Biochemist: The target is a TOBE domain-containing protein from Sphingomonadaceae: MIEEADADGVTVRLPDGHAVRASVAGAAGATVTLGVRPEHLVPDAAGPFAGPVELFERLGPLSFAHLGARGAIGTVVAQLPGDRRVTLGETLAFGIAPDRVHLFGSDGRALPRLPA

The starting antibody Fv, numbered sequentially along each chain, is: VH: DVQLQESGPSLVKPSQTLSLTCSVTGDSITSGFWSWIRKFPGNRLEYMGYVDGSGNTYYNPSLKSRISITRDTSKNQYYLDLNSVTTEDTATYYCANLRGKYWGQGTLVTVSA VL: DIVLTQSPATLSVTPGNSVSLSCRASQSIDAFLHWYQQKSHESPRLLIKYVYFRDSGIPSRFRGRGRGTRFRLSINSVETEDFGMYFCQQRLNLNSTFGGGTKLEIK

Folding the sequences together gives this model.
């Protein structure tokens, strides 16, 4: 749900109570679907996306961690370097730049992006 | 209310181990990322590392040979051990949970002969 | 390590005037730059995350800009409560680093 909107973007509250900024236009109170690409997530112990690793895929130079998400968000997938070692069930946290966060309305349409 | 409080000696001799405790109230250290950060004289900050709720650690590479961050979940405390200290390790040490935006008050540790 | 260079080291300002603080990264950190304030006898406080976005409760006179390697924090119409230390922090990866700080003091 969009909790706050201003000229620079919106704040979306995740089901676990953490907040994510997105550089899109929107209205407070709207229910939205959040989309992020795995390569845009960066490891960050202070980041808003966190969860236990449910699946870990090693694909040569790249690895992908599939994080369990509480609530209605679904699974978050993060790209990691291929030599990164991760234990299943380990909690990882990630950040993302607000202009890489995509929001979709209840009609499935993307919310308009604000200029960079 | 989550509170973090540093404790330990304020004076440590060179070559010894600097040991600090962070006592956490209002939240369980069995989840989250529990960090140590220090501020040197002259106001330079250094991120030292963390221990997470499952006991996994991350250490600043510049400290990796000397640092250990551990926890005791039954006491809801986590710890910093910094080995082989020199006067350059004199700093104010903070425990912190950056994701939750919680910091301790900081404790000054002086390394002096 | 990614080095963050803050300038100036000290900024003297009369309340009511505006200032701009610089943070320069030794390599691109995209938008993964955050700003903290630390007043005397206090712990650091997060001001701005991801270059532009004020944390909850931070006054609108604080504004950030930049991307890549060059970043600025602006404070419009400085108030007496704004004096203290300001640090930038990069969180591009787990090896997070801070700038050397800018002291904002009364002129």
């Amino acid at each position: 749900m969009i909790e706050e909107a201003d000229a620079d973007g919106v704040t979306v509250r995740l089901p676990d109570g953490h907040a994510v900024r997105a550089s899109v236009a929107g209205a407070a109170g709207a229910t939205v679907t959040l989309g992020v690409r795995p390569e845009h997530l960066v490891p960050d112990a202070a980041g808003p996306f966190a969860g236990p690793v449910e699946l870990f895929e090693r694909l040569g130079p790249l690895s992908f961690a599939h994080l369990g998400a509480r609530g209605a968000i679904g699974t978050v997938v993060a790209q990691l370097p291929g030599d990164r070692r991760v234990t299943l069930g380990e909690t990882l946290a990630f950040g993302i730049a607000p202009d890489r966060v995509h929001l979709f309305g209840s009609d499935g349409r993307a919310l308009p992006r604000l200029p960079a | 209310d989550v509170q973090l409080q540093e404790s330990g000696p304020s004076l440590v001799k060179p070559s010894q181990t600097l040991s600090l405790t962070c006592s956490v109230t209002g939240d369980s250290i069995t989840s989250g990322f529990w960090s140590w950060i220090r501020k040197f004289p002259g106001n330079r900050l250094e991120y030292m590392g963390y221990v997470d709720g499952s006991g996994n650690t991350y250490y600043n590479p510049s400290l990796k040979s000397r640092i250990s961050i551990t926890r005791d979940t039954s006491k809801n405390q986590y710890y910093l051990d910094l080995n082989s200290v020199t006067t350059e390790d004199t700093a104010t040490y903070y425990c912190a949970n950056l994701r939750g935006k919680y910091w301790g008050q900081g404790t000054l540790v002086t390394v002096s002969a | 390590d990614i080095v963050l260079t803050q300038s100036p080291a000290t900024l003297s300002v009369t309340p009511g005037n505006s200032v701009s603080l610089s943070c320069r990264a030794s390599q691109s950190i995209d938008a993964f730059l955050h700003w903290y304030q630390q007043k005397s006898h206090e712990s650091p406080r997060l001001l701005i995350k991801y270059v532009y976005f004020r944390d909850s409760g931070i006054p609108s006179r604080f504004r950030g800009r930049g991307r890549g390697t060059r970043f600025r924090l602006s404070i419009n119409s400085v108030e007496t409560e704004d004096f203290g230390m300001y640090f930038c922090q990069q969180r591009l990866n787990l090896n997070s680093t801070f700038g050397g700080g800018t002291k904002l003091e009364i002129k």

Structural biologist: Every structure and outcome here is a prediction, with no measured affinity behind it.

Biochemist: What happens with heavy F33H + heavy L98F?

Structural biologist: The modelled interaction gets much weaker. Heavy F33 in CDR-H1 lies against target A45, T91, L92 and A93, while heavy L98 in CDR-H3 only grazes target A46. Polar histidine may suit that largely nonpolar patch poorly, but the variant has no reliable pose in which to check.

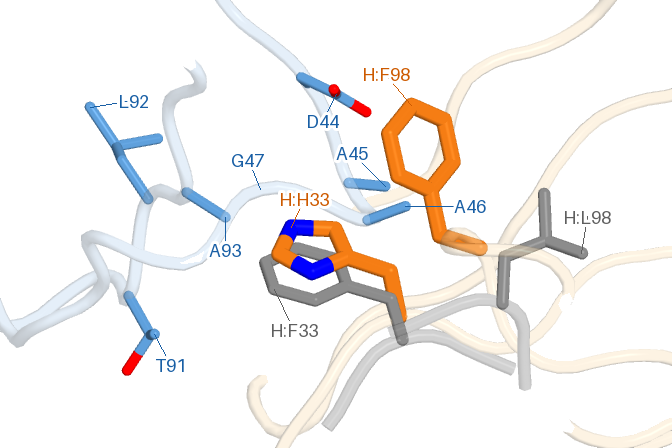
Heavy F33H + heavy L98F on the parent's pose near target A45, A46 and T91, with old side chains gray, new ones orange and target residues blue. Dashes in these pictures mark polar contacts in a single prediction; the text follows the consensus of the predictions, so the two can differ.

Biochemist: And light F32A + light F53Y + light R91Y?

Structural biologist: A large predicted loss, with no trustworthy placement. In the parent, light F32 covers target V42, I96 and A97, light F53 meets target D8, R21 and P98, and light R91 forms a salt bridge with target D44. Shedding a hydrophobic ring and a charge pair together could be costly.

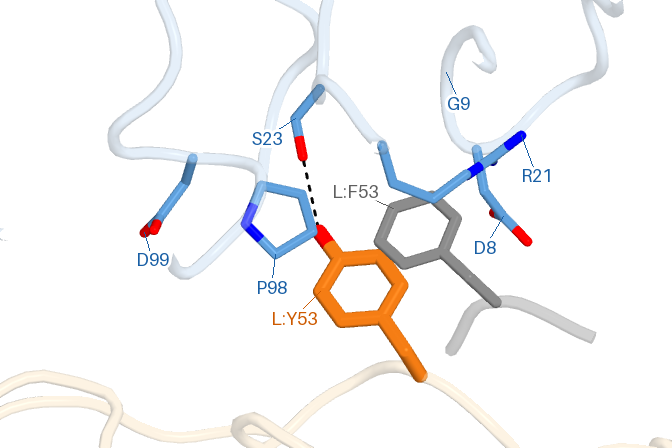
Light F53Y near target D8, R21 and P98.

Biochemist: How about heavy R99S + light F32W + light Y50F?

Structural biologist: Predicted affinity is far lower. Heavy R99 hydrogen-bonds to target H18 and the backbone of target G47 and P48, a span serine is unlikely to cover. The light mutations enlarge the ring at 32 and remove the hydroxyl from Y50, which sits against target I96 and P98. The new contacts are uncertain.

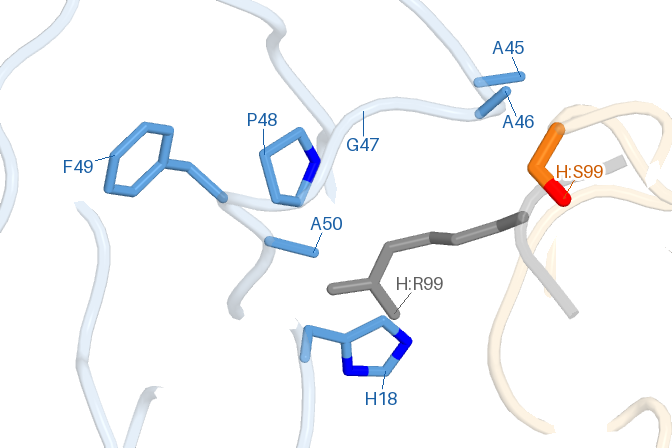
Heavy R99S on the parent's pose near target H18, G47 and P48.

Biochemist: What of heavy F33W + light R91E + light N93Q + light L94Q?

Structural biologist: The calculation strongly disfavors it and settles on no pose. Glutamate at light 91 would face target D44 with a like charge, and tryptophan might crowd the heavy F33 patch. Light L94 also gives up a nonpolar side chain against target P43 and D44; light N93 hardly reaches the target.

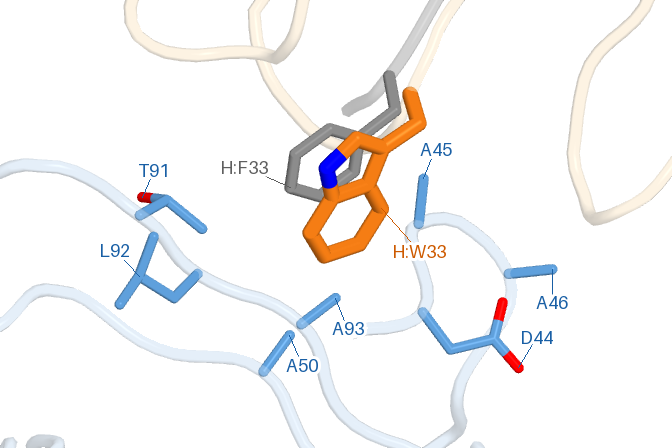
Heavy F33W on the parent's pose near target A45, T91 and A93.

Biochemist: And heavy G100D + light F53L + light L92Y?

Structural biologist: The modelled interface improves, and this becomes the parent. Light 53, in CDR-L2, trades target D8 and P98 for T11 and A19 while keeping R21, so leucine may fit that strand surface better. Heavy D100 just brushes target H18, and light Y92 target V42. Elsewhere, light Y50 gains a hydrogen bond to target D44 and contact with P48, light A31 meets target A97, and light L94 leaves target D44. No single mutation can take the credit.

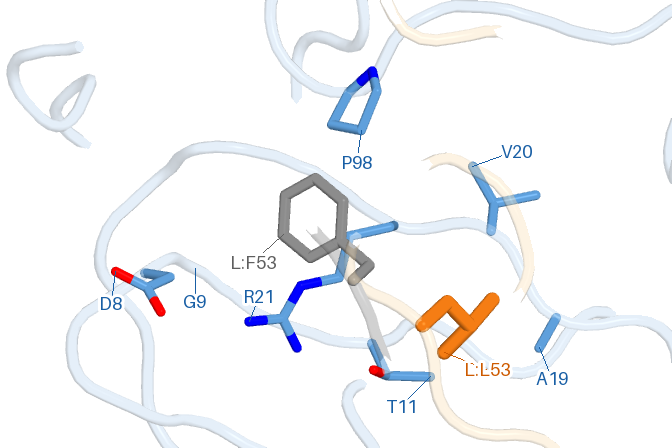
Light F53L near target T11, A19 and R21.

Biochemist: What about heavy F33L + heavy R99K + light F32L + light Y50P?

Structural biologist: Predicted affinity falls sharply, and the pose is unresolved. Lysine keeps the charge that pairs heavy R99 with target D16 in this parent, but lacks arginine's branched array of hydrogen-bond donors. Three interface rings also disappear, along with the light Y50 hydroxyl that reaches target D44.

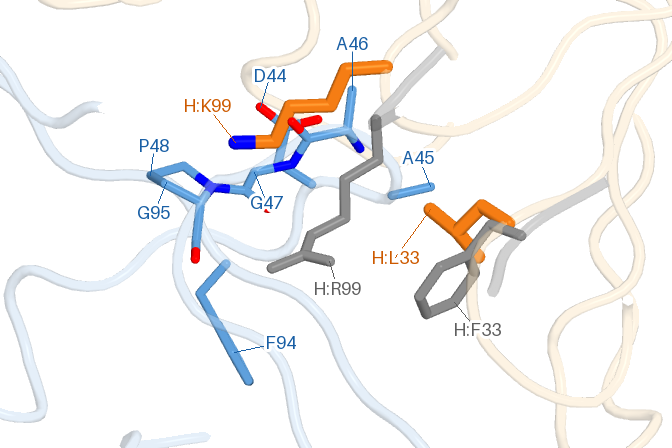
Heavy R99K + heavy F33L on the parent's pose near target A45, G47 and P48.

Biochemist: And heavy D100E + light Y50W + light Y52H?

Structural biologist: The modelled interaction gets weaker. Heavy E100 gains a hydrogen bond to target H18. But light W50 keeps only target P48, losing the D44 hydrogen bond and contact with G95 and P98. Light H52 leaves target P98 and merely skims D8 and R21, and light A31 loses target A97. Those losses probably outweigh the new bond.

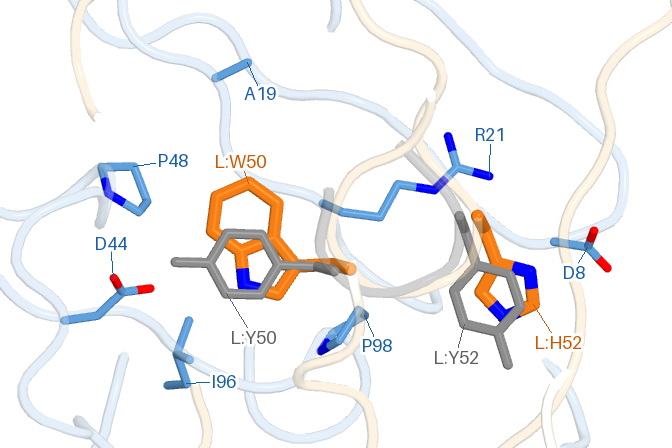
Light Y50W + light Y52H near target D44, P48 and P98.

Biochemist: How does heavy S54V + heavy R99M fare?

Structural biologist: It is a large predicted loss, without a dependable pose. Heavy S54 only skirts target G89 and E90, so I suspect the other mutation more: methionine is long but cannot reproduce arginine's salt bridge or hydrogen bonding.

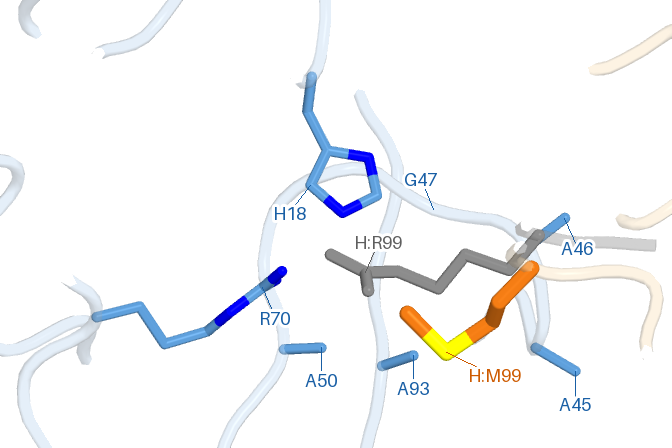
Heavy R99M near target H18, A46 and G47.

Biochemist: And light F32E + light Y50A + light L53I?

Structural biologist: The modelled interface deteriorates badly, leaving the new contacts unknown. Glutamate would bring charge to the hydrophobic patch at target V42 and I96, and alanine cannot reach across target D44, P48 and P98 as tyrosine does. Any effect of isoleucine near target A19 is masked.

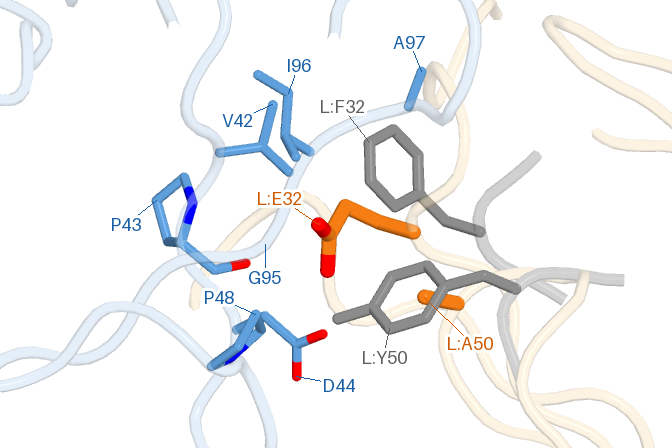
Light F32E + light Y50A near target V42, D44 and I96.

Biochemist: What about heavy R99Q + light N93S?

Structural biologist: Predicted affinity is much lower, with no clear pose. Light N93 has only a glancing contact with target P43. Glutamine at heavy 99 can hydrogen-bond but is shorter and neutral, which suggests that polarity alone is insufficient between target H18 and P48.

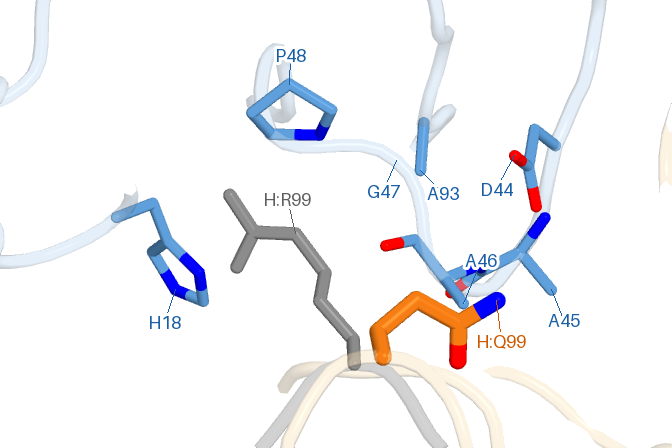
Heavy R99Q on the parent's pose near target H18, G47 and P48.

Biochemist: And heavy F33M + heavy D52L + heavy R99Y?

Structural biologist: It is heavily disfavored by the calculation and cannot be placed reliably. Removing heavy D52 should ease repulsion from target E90. However, the variant also gives up the flat ring against target T91 through A93 and the arginine network at target H18.

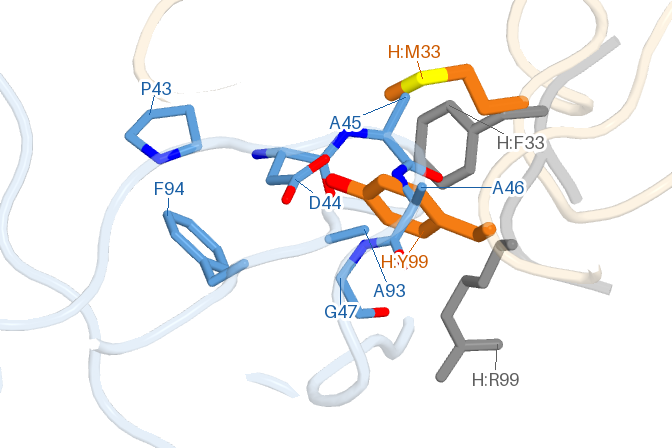
Heavy R99Y + heavy F33M on the parent's pose near target A45, G47 and A93.

Biochemist: What follows from heavy F33M + heavy L98I + light F32Q + light L94F?

Structural biologist: A much weaker modelled interaction, with uncertain geometry. Both CDR1 phenylalanines go, and polar glutamine seems a poor match for target V42 and I96. The swaps beside target A46 and P43, at heavy 98 and light 94, cannot be judged separately.

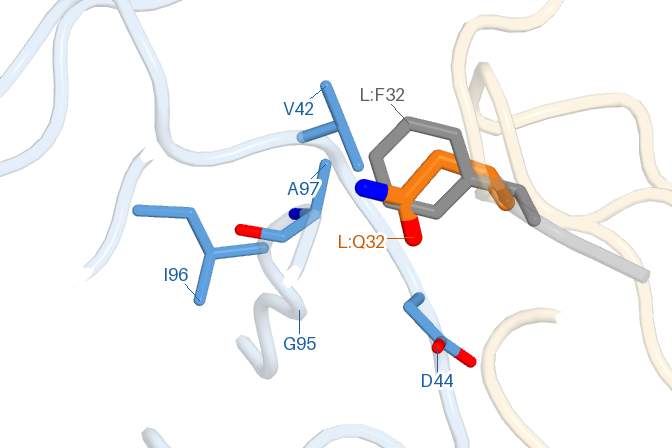
Light F32Q near target V42, I96 and A97.

Biochemist: And heavy Y58L + light L94E?

Structural biologist: A predicted gain, and both mutations carry forward. Light 94, in CDR-L3, goes from resting on target P43 to forming a salt bridge with target R84, while light L53 picks up target V20. Heavy 58 makes no lasting contact either way. The new charge pair is the likeliest explanation, though it is not isolated.

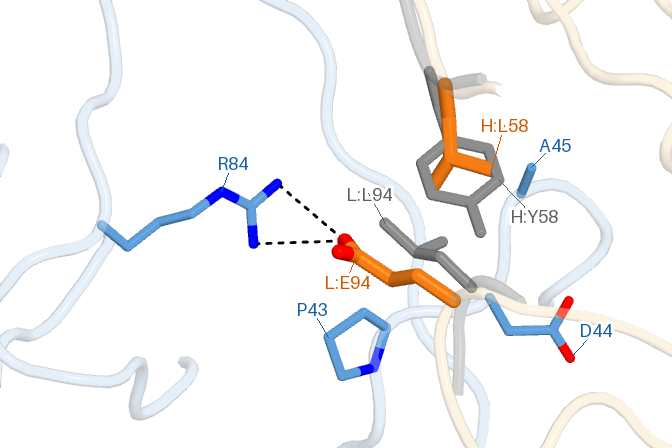
Light L94E + heavy Y58L with target P43 and R84.

Biochemist: How about heavy L98E + light L53K + light R91M?

Structural biologist: The modelled interface deteriorates severely, and no pose is convincing. Methionine cannot keep the light R91 salt bridge to target D44. Lysine would put positive charge beside target R21 where leucine packs, and heavy E98 adds a charge near nonpolar target A46.

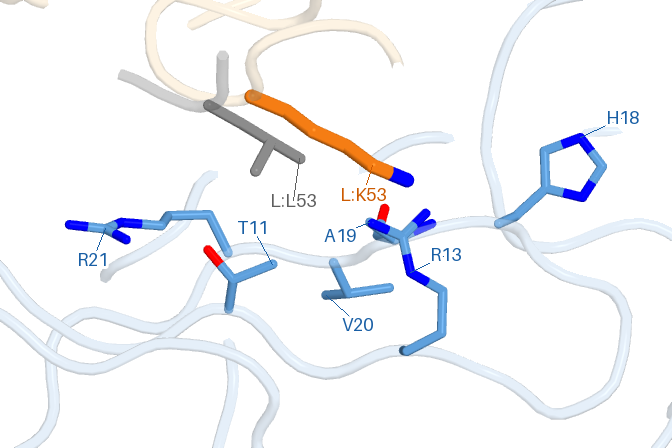
Light L53K on the parent's pose near target T11, A19 and R21.

Biochemist: And heavy L98K + heavy D100G + light D30R?

Structural biologist: Predicted affinity drops steeply, and the old contacts explain little. Heavy L98 and D100 only brush target A46 and H18. Light D30 sits near like-charged target D99, so arginine looks attractive, although target R100 is next door. Perhaps the heavy mutations disturb CDR-H3, but no reliable pose shows that.

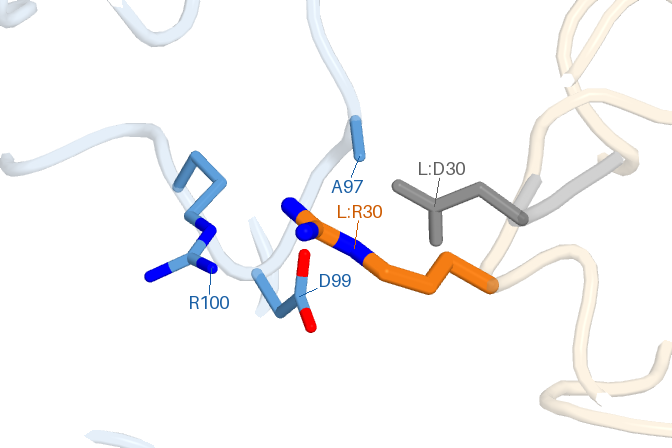
Light D30R near target A97, D99 and R100.

Biochemist: What about heavy D52S + light D30S + light D55L + light S96P?

Structural biologist: The modelled interaction gets stronger, and all four are kept. The serines remove negative charges near target E90 and D99, plausibly relieving repulsion. Heavy S52 makes no persistent contact, and light S30 just grazes target A97. Heavy N56 now rests on target E90, and light Y52 on target D8 and R21. Light 55 and 96 lack steady contacts before and after, so their share is unclear.

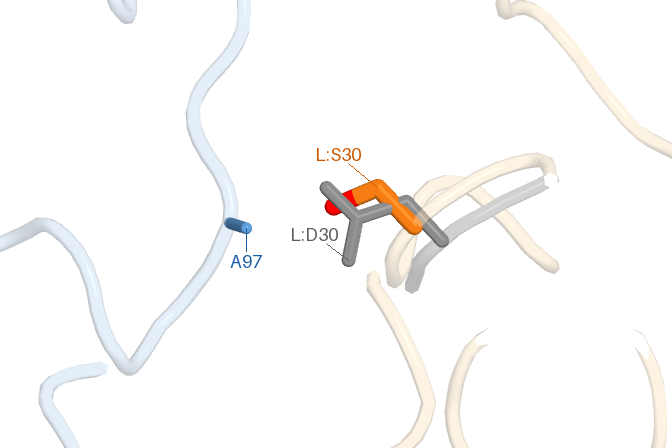
Light D30S beside target A97.

Biochemist: Which design comes out best overall?

Structural biologist: That last variant, with a confidently modelled interface and far higher predicted affinity than the start. It carries heavy D52S + Y58L + G100D and light D30S + F53L + D55L + L92Y + L94E + S96P.

Its sequence is: VH: DVQLQESGPSLVKPSQTLSLTCSVTGDSITSGFWSWIRKFPGNRLEYMGYVSGSGNTLYNPSLKSRISITRDTSKNQYYLDLNSVTTEDTATYYCANLRDKYWGQGTLVTVSA VL: DIVLTQSPATLSVTPGNSVSLSCRASQSISAFLHWYQQKSHESPRLLIKYVYLRLSGIPSRFRGRGRGTRFRLSINSVETEDFGMYFCQQRYNENPTFGGGTKLEIK

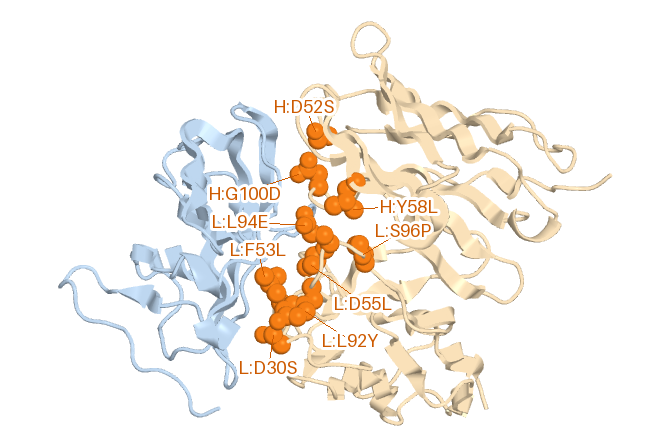
The final complex, with the target pale blue, the binder pale orange and side chains that differ from the start as orange spheres.

Biochemist: So what does this target want from a binder?

Structural biologist: The predictions favor phenylalanine at heavy 33 against target A45 and T91 through A93, and at light 32 against target V42 and I96. They favor arginine at heavy 99 for target H18 and the G47 and P48 backbone, and light R91 and Y50 to engage target D44. Every variant that changes one of these is disfavored, though always alongside other mutations.

Around that core, the favored design has light L53 against target T11, A19 and R21, light Y52 against target P98, and light E94 paired with target R84. Light R54, R63 and R67 also pair with target E4, D8 and D99, respectively. The calculation leans toward small neutral side chains at heavy 52 and light 30. It argues against acids facing target D44, E90 or D99, polar groups on the hydrophobic patches, and assuming that a similar side chain can replace a core ring or arginine.